Biochemist: The target is UPF0178 protein SSP2038 from Staphylococcus saprophyticus: MTQVIIDGDACPVTNSIIELTKGTGIFVTVVRSFSHFSTVIQPEHVNIIYVDDGPDAVDYRIVKLVHSDDLVVTQDYGLASLLLNKAKIVMHHKGFIYNQENINTLLEQRHASAQFRKSGGRTKGPAAFTEEDVSKFESIFSNLIHKYFLETED

The starting binder is this nanobody: QVQLQESGGGLVQPGGSLRLSCAASGLISSDNQMSWYRQAPGKERELVATTLSGGDYTQYADSVKGRFTISRDNAKNTVSLQMNSLKPEDTAVYYCNLLELYRGRLDKYWGQGTQVTVSS

Here is the predicted structure of the unmutated complex.
């Protein structure tokens, strides 16, 4: 059985993933720190796993949970780098798939921006997440789960 | 396989207390999460409280914070919910939930529920 693991501290597409996996036999595991505790109830195919508020607690939990057949959604480039050889697919909520080609560039850009800010420079913050971004994610995610994860009838 | 058995429900007047208990049968991994949920008539089920396997990390729904306390006895594989200052809106069926992580496998178990009725 395939699962989707969500780095759930501020993932804007969690509801999209839940709805698109409902009734498919795919389970969704949301890993979330206790600071993001929520009483919102999810469907039966969804599990919410809480971890303490330690700086790497979510990352460690995801690495422990992940299997080679899993899809992971995270905006954390460092975590994504660790998962490339452990998960089937590692995906950003903006709809792109992490790979060896793009991950090093993303990490270098993040490092360069941080060093520039330390020197007193300014960088733009991330753009707002739009309905078009959600639609792009949903389209790509839906295609991925049909192609790689849904091999049996319902 | 693991089975969960709730106990301790009943009828109580507003301002009263009840202690719910949930015992897990069978062997469970030390890497688990136990929670209490509740469902009032005509309403959606809601999460009430969660604790991690060590018992050191707990969280509560805002509606019960300060009144309810979750605790666990790992030697007996038991989680408890101490409910103080009970209100009519706490009337619900209370369900125990276990998420068990074993070698990357996640298993979810539910109890059958225990009724709590707070009636003036």
């Amino acid at each position: 059985m395939t699962q989707v693991i969500i780095d759930g501290d501020a993932c804007p597409v969690t509801n999209s993933i839940i709805e698109l996996t409902k009734g498919t036999g795919i389970f969704v595991t949301v890993v979330r720190s206790f600071s993001h505790f929520s009483t919102v109830i999810q469907p039966e195919h969804v599990n919410i796993i809480y971890v303490d508020d330690g700086p790497d607690a979510v990352d460690y939990r995801i690495v422990k949970l992940v299997h080679s057949d899993d899809l992971v959604v995270t905006q954390d480039y460092g975590l994504a780098s660790l998962l490339l050889n452990k998960a089937k697919i590692v995906m950003h909520h903006k709809g792109f798939i992490y790979n060896q080609e793009n991950i090093n560039t993303l990490l270098e850009q993040r490092h360069a921006s941080a060093q520039f800010r330390k020197s007193g420079g300014r960088t733009k913050g991330p753009a707002a997440f739009t309905e078009e971004d959600v639609s792009k994610f949903e389209s790509i995610f839906s295609n991925l789960i049909h192609k790689y994860f849904l091999e049996t009838e319902d | 396989q693991v089975q969960l058995q709730e106990s301790g429900g009943g009828l109580v007047q507003p301002g009263g207390s009840l202690r719910l208990s949930c015992a897990a049968s069978g062997l469970i991994s030390s890497d688990n999460q136990m929670s209490w949920y509740r469902q009032a008539p005509g309403k959606e089920r809601e999460l009430v409280a969660t604790t991690l396997s060590g018992g050191d990390y707990t969280q509560y729904a805002d509606s019960v914070k300060g009144r309810f306390t979750i605790s666990r006895d790992n030697a007996k594989n038991t989680v408890s919910l101490q409910m103080n200052s009970l209100k009519p809106e706490d009337t619900a069926v209370y369900y125990c939930n276990l998420l068990e992580l074993y070698r990357g496998r996640l298993d979810k178990y539910w109890g059958q529920g225990t009724q709590v009725t707070v009636s003036s």

Structural biologist: All the structures and outcomes here are computed predictions, untested by experiment.

Biochemist: Numbering each chain sequentially, binder Leu52 and Tyr57 in CDR2 rest on target Phe34, with Tyr57 also meeting Asp52. In CDR3, Arg105 grazes target His67. Gain, loss or no change from L52Q/Y57L/R105H?

Structural biologist: Essentially no change is predicted, so the starting design remains the parent. The CDR2 contacts survive, and binder Gln52 and Trp110 add hydrogen bonds to the target's Tyr50 backbone and Glu44, respectively, without evident benefit.

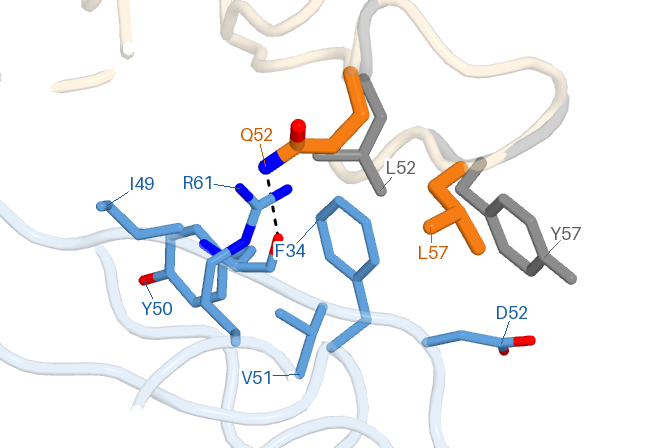
L52Q/Y57L near target Phe34, Tyr50 and Asp52, with old side chains gray, new ones orange and target residues blue. Throughout, dashed lines are the polar contacts of just the one model drawn; the text goes by what most predictions agree on, which may be fewer bonds.

Biochemist: Binder Thr50 in CDR2 only brushes target Phe34, Phe37 and Tyr50. Is T50L worth it?

Structural biologist: Probably, yes. A gain in binding is predicted, and this becomes the parent. Leucine settles against those aromatic rings, likely burying nonpolar surface that the shorter threonine leaves exposed.

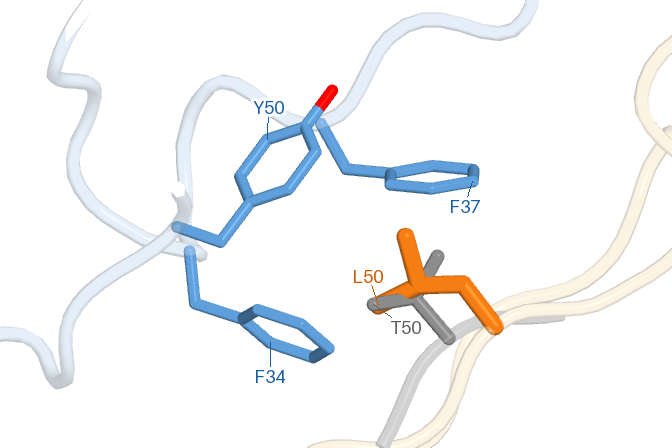
T50L beside target Phe34, Phe37 and Tyr50.

Biochemist: Binder Leu52 now lies against target Phe34 and Tyr50. Does L52E enhance binding?

Structural biologist: No, it sharply reduces predicted binding. Glutamate loses that packing and sits near target Asp52, so charge repulsion probably compounds the loss of hydrophobic contact.

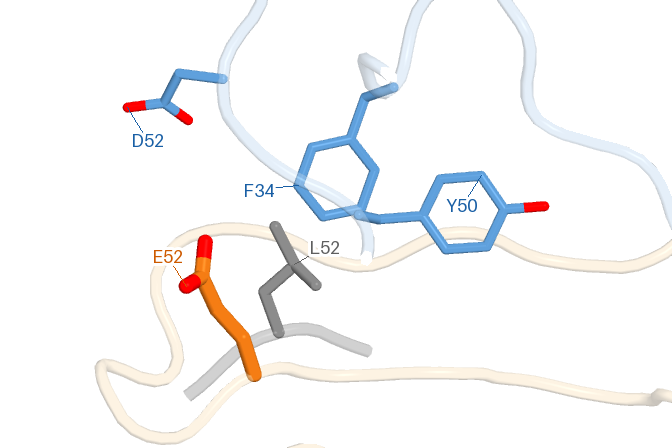
L52E beside target Phe34, Tyr50 and Asp52.

Biochemist: Binder Tyr57 contacts target Phe34 and Asp52. In CDR3, the Gly104 backbone hydrogen-bonds to target His67, and Leu106 covers target Asn47 and Ile49. How does Y57M/G104N/L106V compare with the parent in affinity?

Structural biologist: It is predicted to outperform the parent, and replaces it. Met57 keeps target Phe34, Val106 keeps leucine's partners, and Asn104 leans on target His67 while bonding backbone to backbone with Lys64. Binder Leu99 and Leu101 lose target Asn47 and Leu65, respectively. The loops may fit better overall, but no single mutation can take the credit.

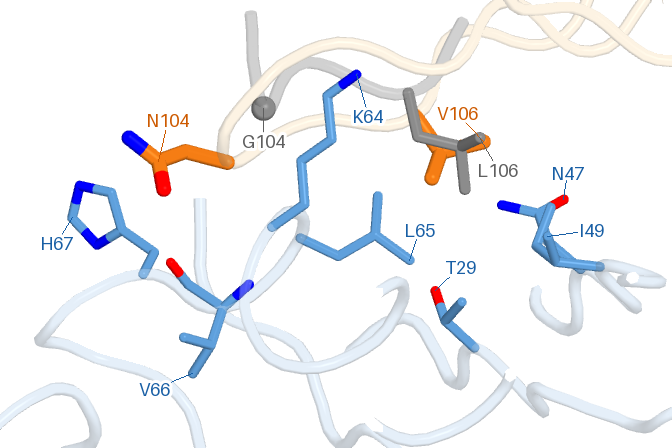
G104N/L106V near target Asn47, Ile49, Lys64 and His67.

Biochemist: Binder Leu52 rests on target Phe34 and Tyr50, while Thr58 skims target Phe34 and Tyr102 skims target Lys64 and Leu65. Gain, loss or no change from L52E/T58I/Y102T?

Structural biologist: A predicted loss. Glu52 and Ile58 find no lasting partner, and Thr102 just grazes target Leu65. New contacts elsewhere, with target Val51, Asn47 and Val66, apparently cannot replace the leucine's packing.

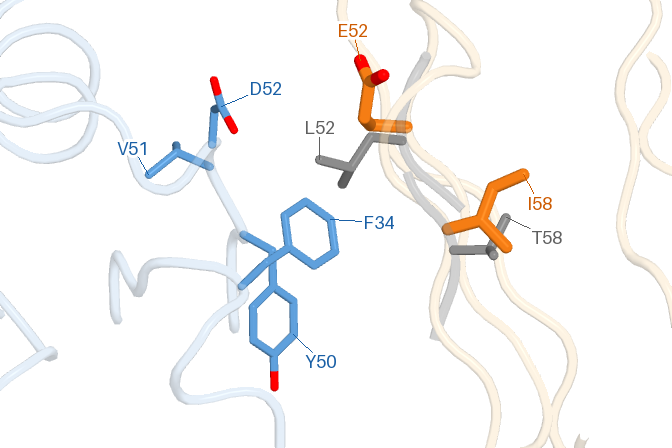
L52E/T58I near target Phe34, Tyr50 and Asp52.

Biochemist: In CDR1, Gln33 hydrogen-bonds to the target backbone at Ile48 and Tyr50. Binder Gln59 lies on target Phe34 and Phe37, and Arg105 brushes target Leu65. Is Q33L/Q59V/R105T worth making?

Structural biologist: Probably not; binding is predicted to fall steeply. No reliable bound arrangement emerges. Leucine's side chain cannot make glutamine's hydrogen bonds, a plausible cause, though the other mutations may contribute.

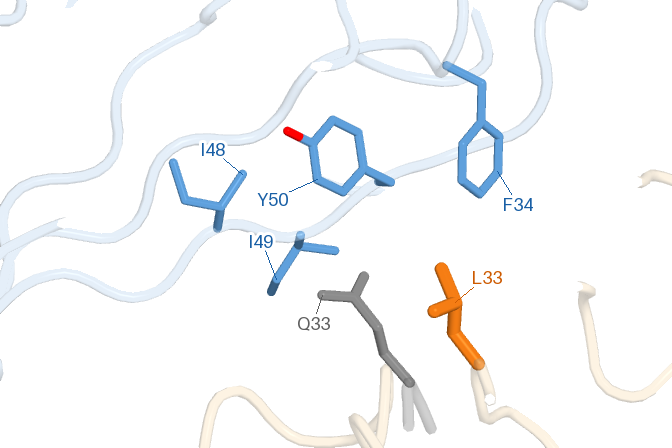
Q33L beside target Ile48, Ile49 and Tyr50.

Biochemist: Binder Leu50, Leu52 and Gln59 together cover target Phe34, Phe37 and Tyr50. Does L50P/L52A/Q59L enhance binding?

Structural biologist: No, it reduces predicted binding. Leu59 keeps the phenylalanines, but Pro50 loses target Phe34 and Ala52 has no stable contact. Binder Gln33 also loses its bond to target Ile48. The smaller side chains probably cover the aromatic patch too thinly.

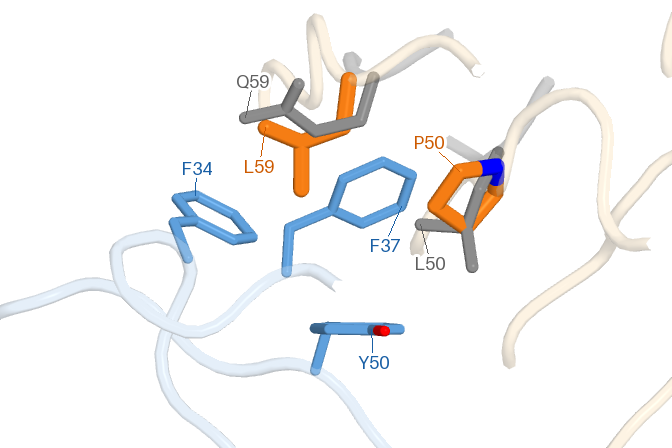
L50P/Q59L beside target Phe34, Phe37 and Tyr50.

Biochemist: Binder Tyr102 and Arg103 lightly touch target Lys64, with Tyr102 also near Leu65. Binder Asn104 engages target His67 and the Lys64 backbone. How does Y102D/R103Y/N104H compare with the parent?

Structural biologist: It matches the parent closely in predicted affinity and isn't kept. Asp102 grazes target Leu65, Tyr103 rests on target Lys64, and His104 preserves asparagine's contacts while bonding to the target's Val66 backbone. Extra contacts here seem to add little.

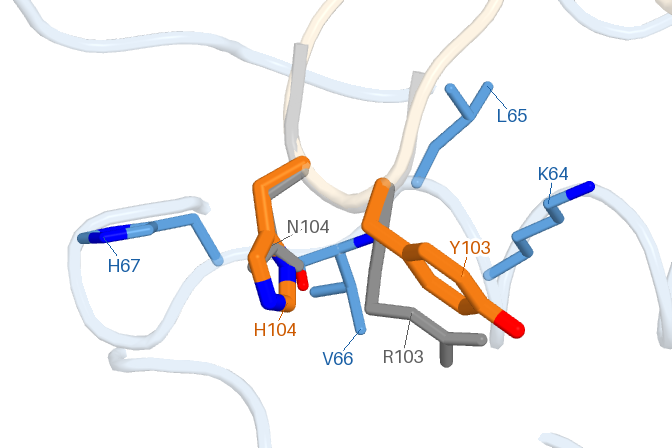
R103Y/N104H near target Lys64, Val66 and His67.

Biochemist: Binder Gln59 meets target Phe34 and Phe37, Asn104 meets target Lys64 and His67, and Arg105 skims target Leu65. Gain, loss or no change from Q59V/N104D/R105P?

Structural biologist: A large predicted loss. Val59 retains the phenylalanines, and Pro105 reaches target Met1, Gln3 and Phe27. Asp104 bonds to target Gln3 and His67 but leaves Lys64 and approaches Asp70, while binder Leu52 loses target Tyr50. Repulsion from Asp70 and a loop constrained by proline could both contribute.

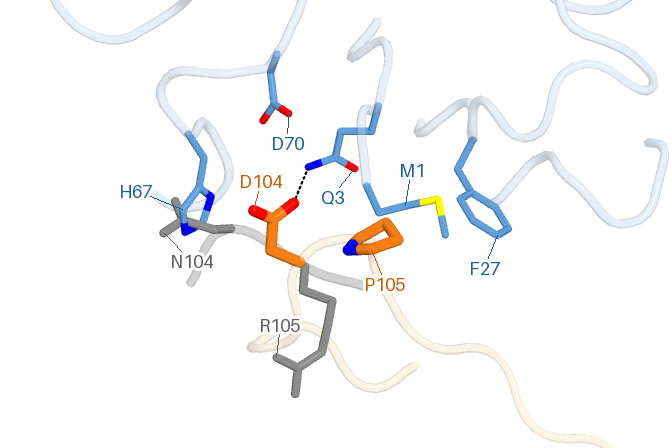
N104D/R105P near target Gln3, His67 and Asp70, with the parent laid onto the new pose.

Biochemist: Binder Leu52 sits on target Phe34 and Tyr50. Leu99 grazes target Asn47 through Ile49, and Tyr102 grazes target Lys64 and Leu65. Is L52P/L99I/Y102F worthwhile?

Structural biologist: Probably not; binding is expected to drop sharply. Ile99 gains packing with target Ile49 and Phe102 stays peripheral, but Pro52 keeps only target Phe34. Framework Tyr37 also cedes target Ile41 to binder Glu44. Proline may distort CDR2, though its effect isn't isolated.

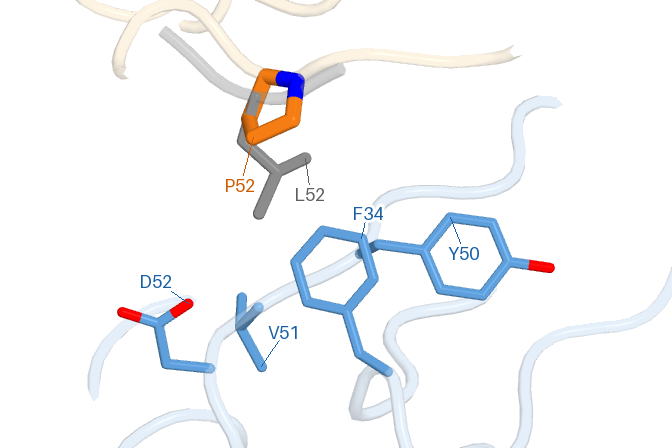
L52P near target Phe34, Tyr50 and Val51.

Biochemist: Binder Asn104 touches target His67 and bonds to the Lys64 backbone. Does reverting it with N104G enhance binding?

Structural biologist: No, predicted binding is about the same, so Asn104 stays. Glycine's backbone bonds to target Gln3 instead, and binder Leu101 regains target Leu65. This suggests the earlier gain came mainly from Y57M, L106V or both.

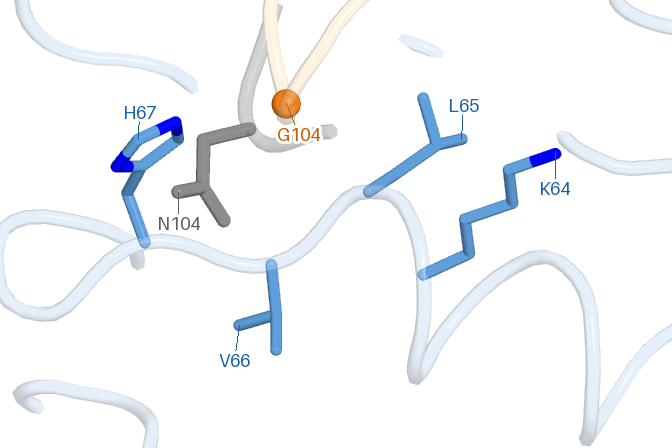
N104G near target Lys64, Leu65 and His67.

Biochemist: Binder Gln33 bonds to target Ile48 and Tyr50, Gln59 covers target Phe34 and Phe37, and Asn104 meets target Lys64 and His67. How does Q33I/Q59E/N104Q compare with the parent?

Structural biologist: It falls far short in the prediction, with no trustworthy placement on the target. Removing Gln33's amide is again a suspect, as is putting a charge beside the phenylalanines.

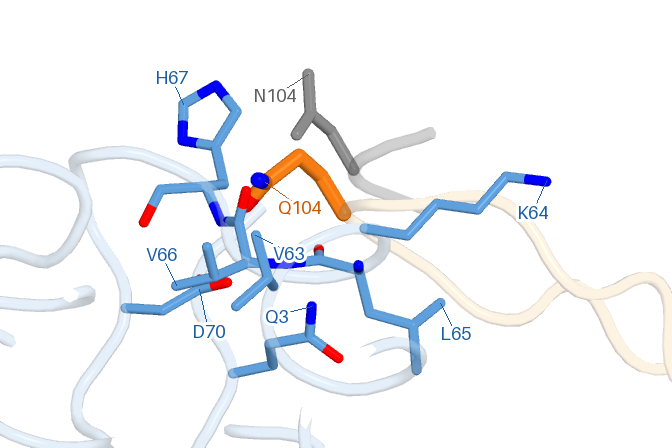
N104Q near target Lys64 and His67, with the variant laid onto the parent's pose.

Biochemist: Binder Leu50 and Gln59 share the target's aromatic patch, and Val106 rests on target Asn47 and Ile49. Gain, loss or no change from L50W/Q59I/V106W?

Structural biologist: A large predicted loss. The complex is too uncertain to read contacts from, but tryptophan may be too bulky at either position.

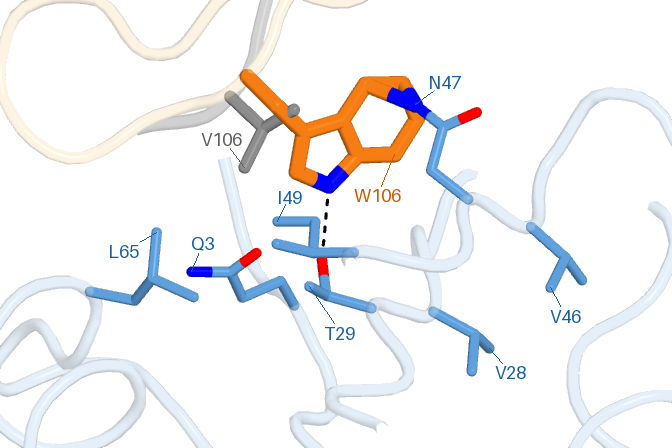
V106W near target Thr29, Asn47 and Ile49.

Biochemist: Binder Leu50 contacts target Phe34, Phe37 and Tyr50, and Leu101 contacts target Ile49. Binder Lys108 forms a salt bridge with target Glu44 and hydrogen-bonds to Asn47 and the Glu44 and Val46 backbones. Is L50T/L101Y/K108R worth it?

Structural biologist: Probably, yes. Binding is predicted to improve, making this the parent. Thr50 holds the phenylalanines, Tyr101 spans target Ile49 and Arg61, and Arg108 keeps only the Asn47 bond. Binder Asp31 and Leu52 add packing with target Arg61 and Val51, respectively, and Gln59 bonds to the target's Phe34 backbone. Tyrosine's longer reach and these adjustments may outweigh the lost contacts, but the contributions can't be separated.

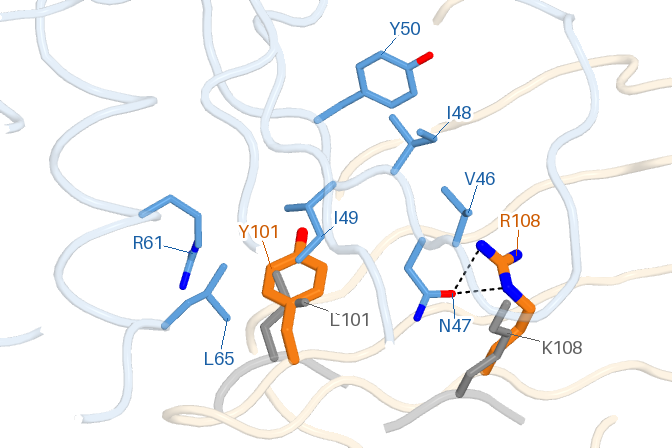
L101Y/K108R near target Asn47, Ile49 and Arg61.

Biochemist: Binder Leu52 now covers target Phe34, Tyr50 and Val51, while Leu99 touches target Asn47 and Arg108 bonds to it. Does L52N/L99P/R108L enhance binding?

Structural biologist: No, it greatly reduces modelled binding. Asn52 touches target Phe34 and bonds to Asp52, but Pro99 and Leu108 disengage. The binder shifts, breaking its Asp31 salt bridge to target Arg61 and bringing its Asp56 near target Asp52. Weakening CDR2 and CDR3 contacts together probably unseats it.

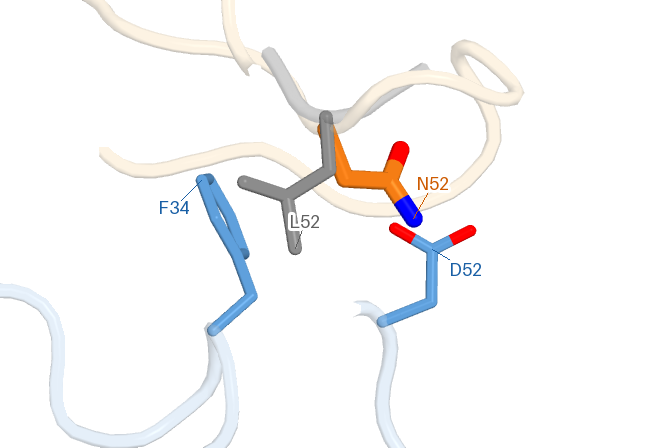
L52N beside target Phe34 and Asp52, with the parent laid onto the new pose.

Biochemist: Binder Thr50 and Leu52 sit on the target's aromatic patch, and Arg108 bonds to target Asn47. How does T50H/L52Y/R108K compare with the parent?

Structural biologist: Its predicted affinity falls far short. His50 trades target Phe34 for Tyr50, and Tyr52 keeps target Phe34 and bonds to Asp52 but loses Tyr50 and Val51. Lys108 bonds to target Val46 and Asn47. Binder Gln59 loses its bond to target Phe34, and Val106 leaves target Ile49. The larger rings may crowd CDR2.

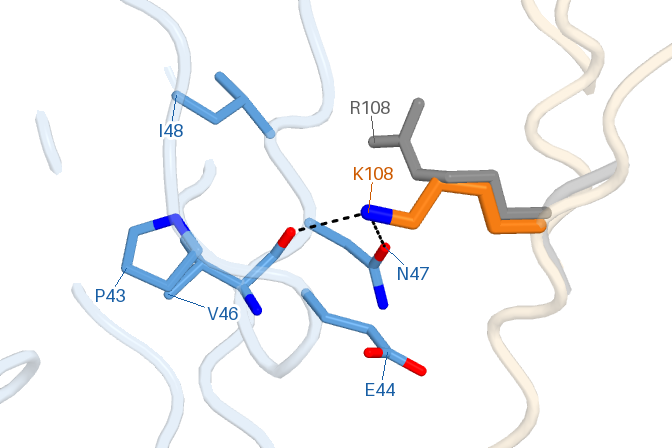
R108K near target Glu44, Val46 and Asn47.

Biochemist: Binder Arg108 hydrogen-bonds to target Asn47. Gain, loss or no change from R108N?

Structural biologist: A predicted loss. Asn108 still bonds to Asn47, so the contacts don't explain it. Losing positive charge in the vicinity of target Glu44 might matter.

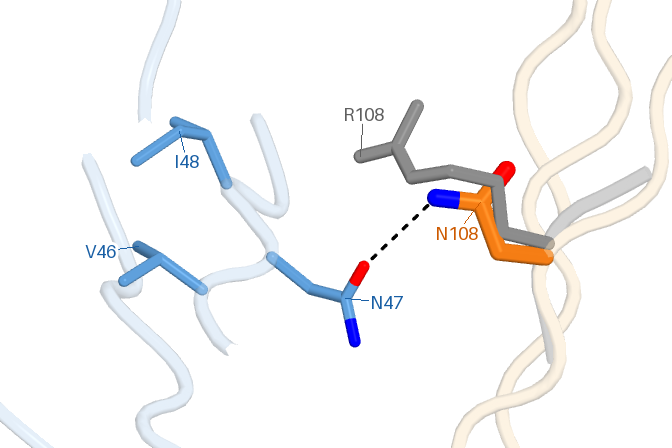
R108N beside target Val46, Asn47 and Ile48.

Biochemist: Which design comes out best overall?

Structural biologist: The one carrying Y57M/L101Y/G104N/L106V/K108R, with position 50 back at threonine. It has a confidently modelled interface and is predicted to bind far better than the start: QVQLQESGGGLVQPGGSLRLSCAASGLISSDNQMSWYRQAPGKERELVATTLSGGDMTQYADSVKGRFTISRDNAKNTVSLQMNSLKPEDTAVYYCNLLEYYRNRVDRYWGQGTQVTVSS

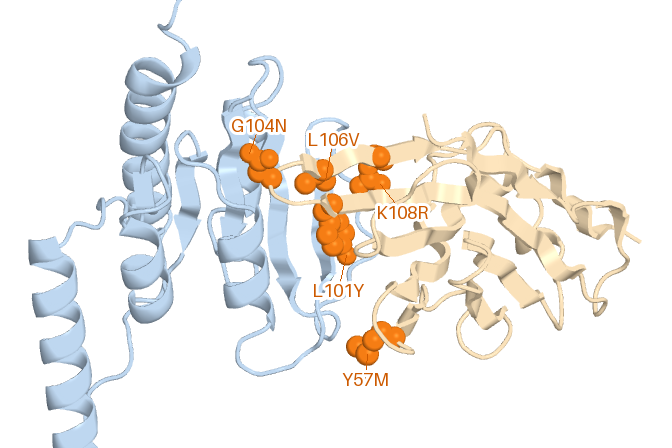
The final complex, with the target pale blue, the binder pale orange and side chains that differ from the start as orange spheres.

Biochemist: So what does this target want from a binder?

Structural biologist: The predictions favor moderately sized, uncharged side chains over target Phe34, Phe37 and Tyr50. That means binder Leu52, Met57 and Gln59, with leucine or threonine at 50 depending on the other mutations. Framework Tyr37 and Leu47 extend the packing to target Ile41 and Thr39.

They also favor keeping binder Gln33 for hydrogen bonds to the target backbone, although it is never changed alone. Binder Asp31, never mutated, pairs with target Arg61 and Lys64. In CDR3, the preferred combination has Leu99, Tyr101 and Val106 along target Asn47 and Ile49, with a long, positive side chain at 108. Position 104 is more tolerant, accepting glycine, asparagine or histidine.

The clearest thing to avoid is negative charge at binder position 52, beside target Asp52. Variants with several mutations also argue, less directly, against aspartate at 104, prolines in the contacting loops, and bulky rings at 50, 52 or 106.